Client: The target is a type II toxin-antitoxin system PemK/MazF family toxin from Actinomycetota.

Target sequence: MPHRAEIWWAEVPGDKVRPVLVLTRERFIVRLHSVLVAPVTSRVRGIPTEVELTEQDGLPRACAANLDNLFTLRRERLRERIALLPAVRMDEVCRAYRFAAGC

Starting antibody Fv: VH: QVQLQESGPGLVKPSETLSLTCTVSGGSVSSNWVSWGWIRQPPGKGLEWIGSILGTTWKTYNPSLKSRVTISVDTSKNQFSLKMNSMTAADTAVYYCAREEFIFDDEGFEIEGIYPAYWGQGTLVTVSS VL: QSALTQPPSVSGAPGQRVAISCTGSSANIGALGAVHWYQQLPRTAPKLLIYGSDKRPSGVPDRFSGSQSGTSASLVITGLQPEDEADYFCQSLVNGRNVVVFGTGTKVTVL

The predicted pose of the binder on its target:
Amino acid sequence: MPHRAEIWWAEVPGDKVRPVLVLTRERFIVRLHSVLVAPVTSRVRGIPTEVELTEQDGLPRACAANLDNLFTLRRERLRERIALLPAVRMDEVCRAYRFAAGC
Amino acid sequence: QVQLQESGPGLVKPSETLSLTCTVSGGSVSSNWVSWGWIRQPPGKGLEWIGSILGTTWKTYNPSLKSRVTISVDTSKNQFSLKMNSMTAADTAVYYCAREEFIFDDEGFEIEGIYPAYWGQGTLVTVSS
Amino acid sequence: QSALTQPPSVSGAPGQRVAISCTGSSANIGALGAVHWYQQLPRTAPKLLIYGSDKRPSGVPDRFSGSQSGTSASLVITGLQPEDEADYFCQSLVNGRNVVVFGTGTKVTVL
Repeated sequence: MPHRAEIWWAEVPGDKVRPVLVLTRERFIVRLHSVLVAPVTSRVRGIPTEVELTEQDGLPRACAANLDNLFTLRRERLRERIALLPAVRMDEVCRAYRFAAGC
Repeated sequence: QVQLQESGPGLVKPSETLSLTCTVSGGSVSSNWVSWGWIRQPPGKGLEWIGSILGTTWKTYNPSLKSRVTISVDTSKNQFSLKMNSMTAADTAVYYCAREEFIFDDEGFEIEGIYPAYWGQGTLVTVSS
Repeated sequence: QSALTQPPSVSGAPGQRVAISCTGSSANIGALGAVHWYQQLPRTAPKLLIYGSDKRPSGVPDRFSGSQSGTSASLVITGLQPEDEADYFCQSLVNGRNVVVFGTGTKVTVL
């Protein structure tokens, strides 16, 4: 069962496998067939819509959650949990999302 | 450095279940940035991948063997295991465990390759009445 | 499912160049497939020789090289030496999934 703020190995469109960060509000996850995710990318550009992740966050190298490229996945496509981000990191994610959405 | 050691019976009777264990040292079997696999080689023949596990839950199997194979992890012993039902003479082979590493694309962090980088020494399993 | 196709054997004299082909399809090498190579000396486990189509692990001599084009890959051994006599296997993924497929194997004989 995935939870908000978790990073998961996911099966994404095109028969690809990549890490994603779960954004869906915690109390709705069990009731929804699909969840909102941000992809984790290995190329870090240092822009306001990225949240840089490191080995301290449970990733093997520097990478970023990319809030410009949100998408939905069916819940069963989340296959193996990688990490859980603490609340302070999720505050950064929310700020990056607000920037990406123009809020 | 990561080391892998297979253990289990060298002889199995037809129709019985094979159980093999791989003990991992120099790394965690529950790591979610590599996968752990089983590969076999009949005497004098080529290599056949059996299946792999990523972390503790994501199992992937060779479609030709999937109906009779189970791979599992015991994190407390730092081991992963192979169970193969309904053994026949065709299953006589050297069985290897392996640590499989990933290759990622340059930008998207998508898996583009999985390859057995580290191998155990192998264990011969003979299926004979 | 389908094994990658390799020649059953190649041979060469010491100091010569040999090449081993690995032929797949659009479903594996042609779709996603980095190609990896393994050397198996008699009665030993396979050892990683080339990964990511052209990269050598630490300790592998530079006389071993790999390349990939289209649905095929090649392992080249230059300056062939007696200790290179072994079986060689290529390996890739099917459709970019977590399904591993090996080549049929090539025996290299040093004359």

Consultant: All structures and effects here come from computation, not experiment.

Client: Numbering each chain sequentially and leaving target residues unprefixed, is binding preserved, improved or reduced following H:G108→P and L:L32→I? The glycine's backbone hydrogen-bonds to R18; the leucine has no steady contact.

Consultant: Sharply reduced, by prediction. Proline only grazes R18, and neighbouring H:E107 loses its backbone bonds to S42 and R43. L:I32 makes no steady contact either, so I suspect rigid proline distorts CDR-H3.

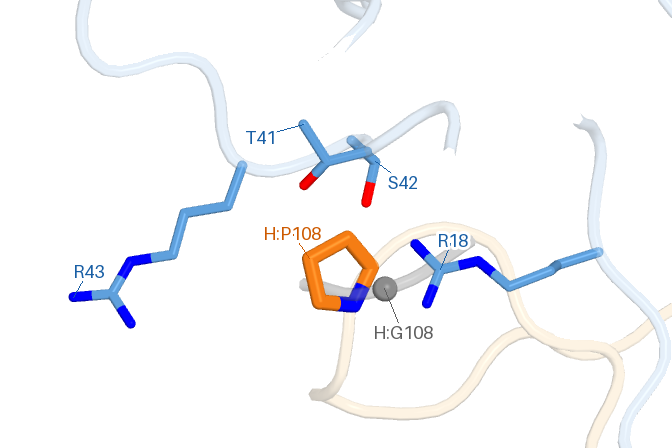
H:G108→P near R18, S42 and R43, with old side chains gray, new ones orange and target residues blue. These views use one predicted model apiece and draw its polar contacts as dashes; the description keeps to bonds found in a majority of the models.

Client: How do H:W33→M and H:F109→E affect recognition? H:W33 packs against W9, L59, P60 and I82 and bonds to G58's backbone; H:F109 lies against P19, V40, T41, S42, R61 and C63.

Consultant: Predicted recognition suffers badly, and no reliable pose emerges. Putting a charge against the largely uncharged patch around V40 may be costly, though either mutation could be responsible.

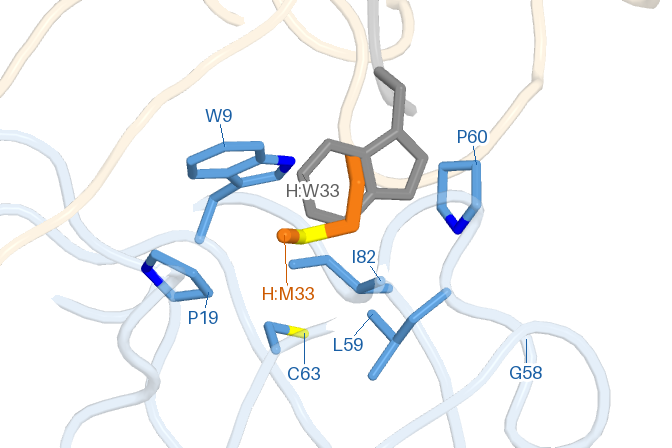
H:W33→M beside W9, L59, P60 and I82.

Client: H:W58 rests on W9, E11, V17 and R79. Is the H:W58→F variant a stronger binder?

Consultant: Yes, it is predicted stronger and becomes the running best. Phenylalanine keeps those partners and adds E80, so the smaller ring may fit more comfortably. L:N95 gains a hydrogen bond to K16, while H:F102 leaves W9 and L:R97 loses its salt bridge to D15.

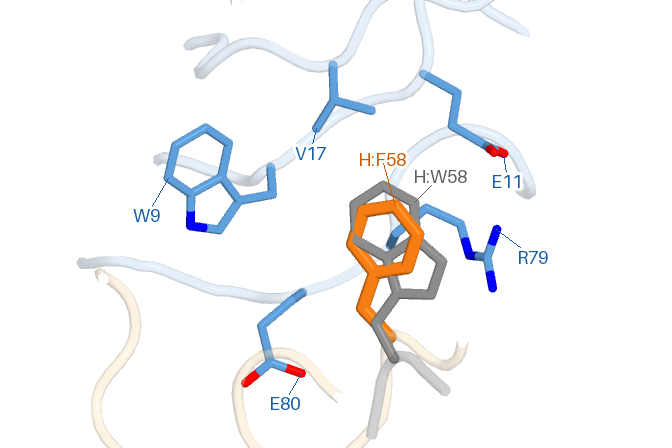
H:W58→F among W9, E11, V17, R79 and E80.

Client: Is binding preserved, improved or reduced when H:F58→R replaces that same ring?

Consultant: Greatly reduced in the model, with no dependable placement. Despite nearby E11 and E80, the site seems to favor a flat hydrophobic face, and R79 might repel another arginine.

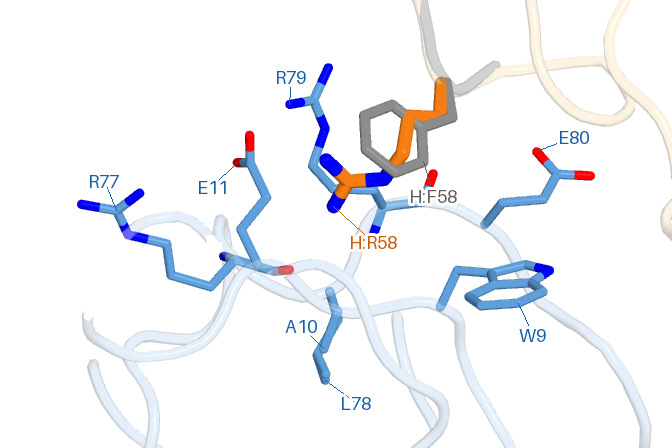
H:F58→R laid onto the earlier design's pose, near W9, E11, R79 and E80.

Client: Could you help me understand the effect of H:L54→F with H:F109→Y? The leucine contacts W9 and E80, and the phenylalanine covers the V40 patch.

Consultant: Computed recognition drops steeply, leaving the pose uncertain. Both side chains grow, so crowding at either site is plausible. The running best stands.

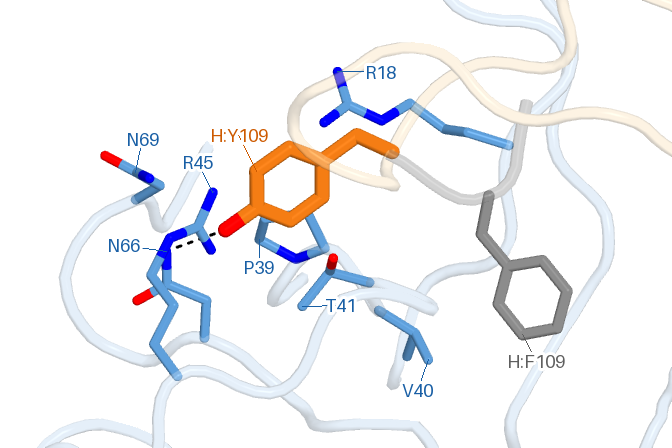
H:F109→Y near R18, V40 and T41.

Client: Do H:N32→S and L:N98→L make a stronger binder? H:N32 bonds to W9 through its backbone, bonds to the backbones of R81 and I82, and packs on I82. L:N98 just brushes V17.

Consultant: Yes, the prediction is stronger, and both carry forward. Serine keeps the W9 bond and lies against E80 and I82, while leucine packs on V17, though H:F58 slips off W9. Covering hydrophobic V17 may help, but I can't divide the credit.

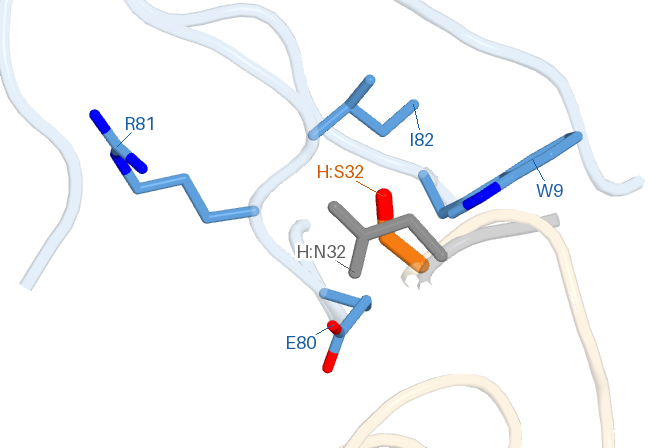
H:N32→S beside W9, E80, R81 and I82.

Client: L:G96 and L:R97 both skim D15. Is binding preserved, improved or reduced following L:G96→S and L:R97→G?

Consultant: Preserved, as modelled, so the running best is unchanged. Both replacements still only skim D15. With its salt bridge already gone, the arginine apparently contributes little.

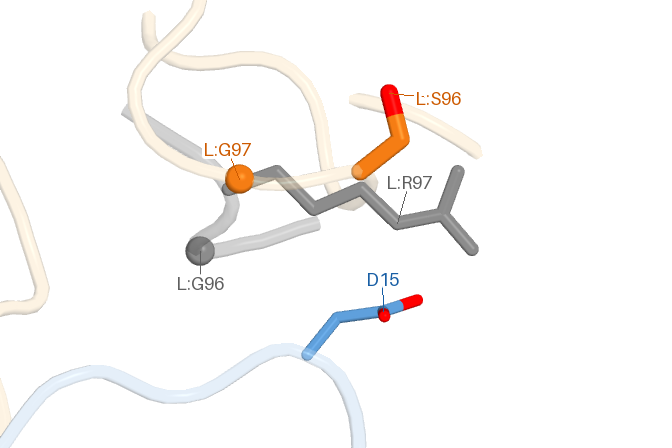
L:G96→S and L:R97→G near D15.

Client: What do H:F58→I and H:E107→S do to recognition? The ring touches E11, V17 and R79; the glutamate has backbone bonds to T41 and R43 and a salt bridge with R43.

Consultant: Recognition is expected to suffer greatly, and the complex cannot be placed with confidence. Branched isoleucine may be a poor substitute for a flat ring, and serine cannot form the salt bridge. Either could matter.

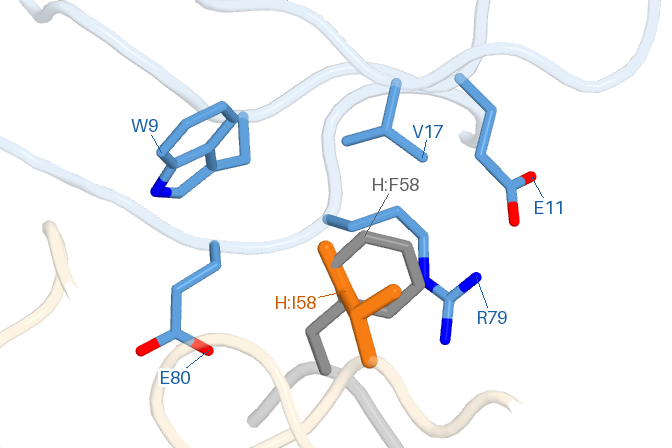
H:F58→I near E11, V17 and R79.

Client: Is the variant with H:W33→Y and H:G108→Q stronger? The tryptophan still spans W9, G58, L59, P60 and I82, and the glycine's backbone now bonds to S42.

Consultant: No, it is predicted to bind about as well and isn't kept. Tyrosine retains only P60, while glutamine packs against and hydrogen-bonds to R18. H:F104 reaches P60, and H:D105 and H:F109 gain backbone bonds to S42, but H:E110 loses its R18 salt bridge. Gains and losses may cancel.

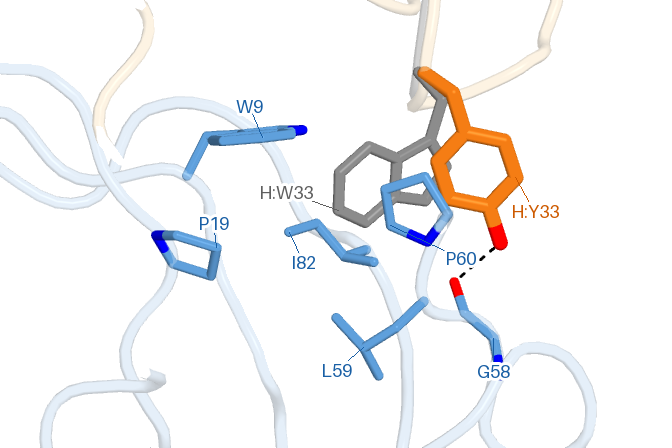
H:W33→Y near W9, L59, P60 and I82.

Client: Is binding preserved, improved or reduced following H:W33→L, at the ring over W9 and P60, and H:F58→D, at the ring over E11, V17 and R79?

Consultant: Predicted binding is heavily reduced, with no trustworthy pose. Both aromatic faces disappear, and aspartate probably faces repulsion from E11 and E80.

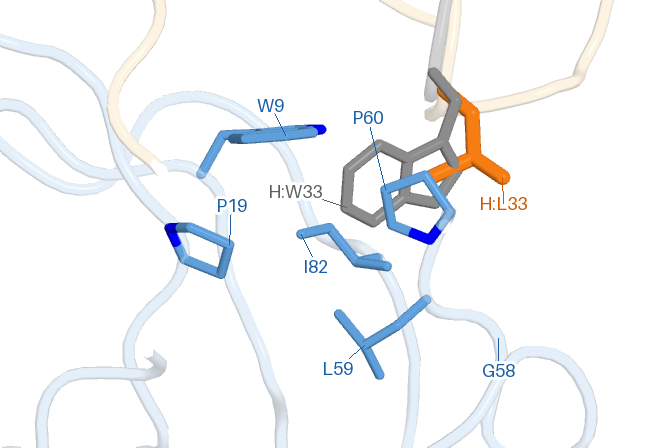
H:W33→L near W9, P60 and I82.

Client: How is recognition affected by H:G108→N, where the backbone bonds to S42, and H:F109→L, on the V40 patch?

Consultant: It looks essentially the same in the model, so neither is kept. Asparagine leans on R18, and leucine holds only P19, S42 and C63. H:F58 picks up E80, and L:G96 forms a backbone bond with D15. A smaller hydrophobe seems tolerable at H:109, at least in this pairing.

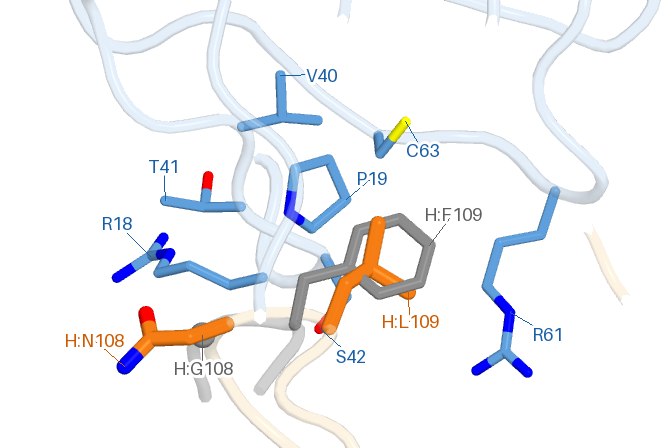
H:F109→L and H:G108→N near R18, P19, S42 and C63.

Client: Do H:W33→F and H:G108→T give a stronger binder? Again, the tryptophan covers W9, L59, P60 and I82 and bonds to G58, and the glycine bonds to S42.

Consultant: Yes, stronger by prediction, making this the running best. Phenylalanine packs against that whole patch, though without the G58 hydrogen bond, and threonine's backbone bonds to R18. H:F109 gains W9, H:F58 gains E80 and H:D105 bonds to S42, while H:E110's salt bridge to R18 goes. Snugger aromatic packing may explain it, but neither mutation is tested alone.

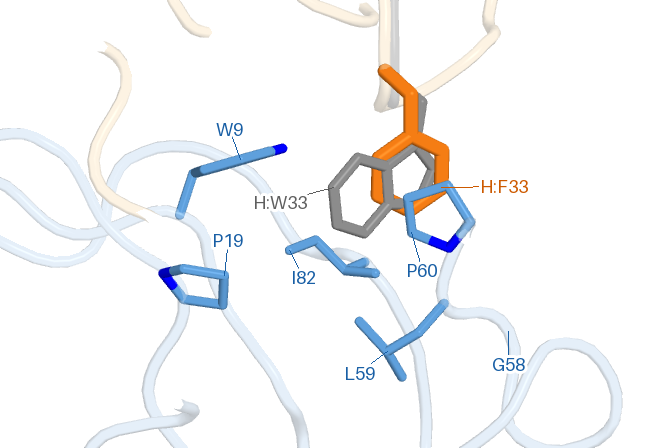
H:W33→F against W9, G58, L59, P60 and I82.

Client: Is binding preserved, improved or reduced following H:F109→S and H:I111→A? H:F109 now reaches W9 and P60 besides the V40 patch; H:I111 packs on W9 and V17 and pairs backbones with V17.

Consultant: Severely reduced, the model suggests, and no convincing pose remains. Shrinking both side chains probably strips away much of CDR-H3's hydrophobic contact.

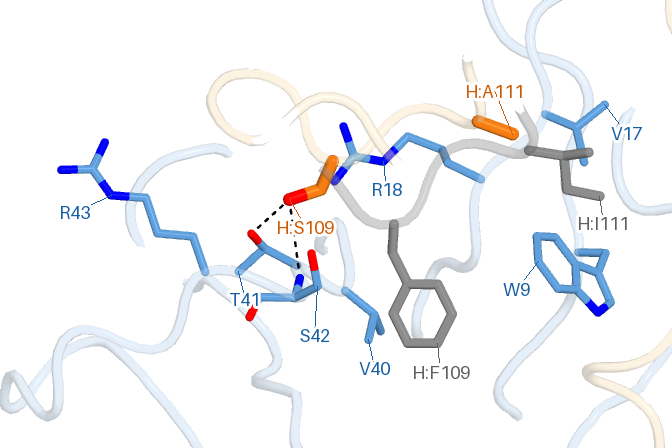
H:F109→S and H:I111→A near W9, V17, V40 and S42.

Client: H:G55 hardly reaches E80, and L:R97 hardly reaches D15. How do H:G55→R and L:R97→K change recognition?

Consultant: Predicted recognition suffers, so neither is kept. The new arginine packs on E80 and bonds to R81's backbone, while lysine stays marginal. H:F58 gains a backbone bond to E80 but loses E11, and H:S32 loses the bond it now has to R81's backbone. The arginine may simply displace useful contacts.

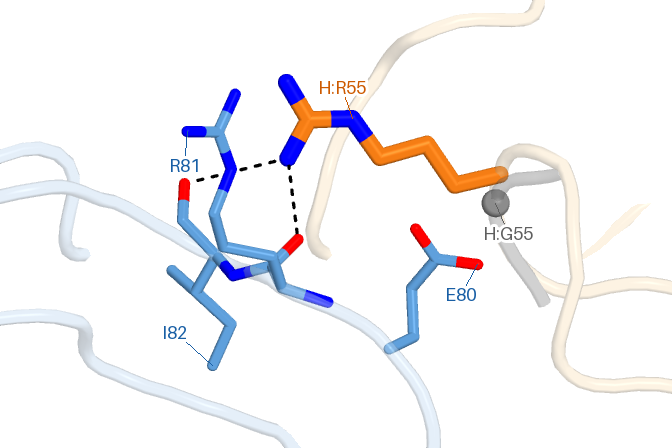
H:G55→R beside E80, R81 and I82.

Client: Which design is best overall?

Consultant: The one carrying H:N32→S, H:W33→F, H:W58→F, H:G108→T and L:N98→L. It has a confidently modelled interface and is predicted to bind far better than the start.

Its sequence: VH: QVQLQESGPGLVKPSETLSLTCTVSGGSVSSSFVSWGWIRQPPGKGLEWIGSILGTTFKTYNPSLKSRVTISVDTSKNQFSLKMNSMTAADTAVYYCAREEFIFDDETFEIEGIYPAYWGQGTLVTVSS VL: QSALTQPPSVSGAPGQRVAISCTGSSANIGALGAVHWYQQLPRTAPKLLIYGSDKRPSGVPDRFSGSQSGTSASLVITGLQPEDEADYFCQSLVNGRLVVVFGTGTKVTVL

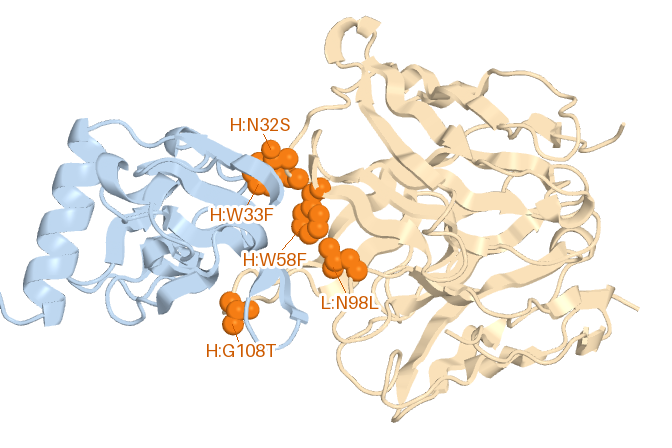
The whole final complex, with the target pale blue, the binder pale orange and side chains that differ from the start as orange spheres.

Client: What does this target want from a binder?

Consultant: The predictions favor hydrophobic cover around W9 and V17: phenylalanine at H:33 and H:58, alongside H:L54, H:F104, H:I111 and L:L98. H:109 suits phenylalanine, or perhaps leucine, against the P19 and C63 patch.

Hydrogen bonds frame that packing: H:S32 to W9 and R81, H:T56 and H:T57 to E80, and the CDR-H3 backbone to V17, R18, S42 and R43. H:108 accepts glycine or a neutral polar residue, while L:96 and L:97 seem permissive.

The predictions argue against arginine at H:58. Less certainly, because these come in pairs, they disfavor other non-aromatic residues at H:33 or H:58, polar ones at H:109, proline at H:108, extra bulk at H:54 or H:55, and trimming H:E107 or H:I111.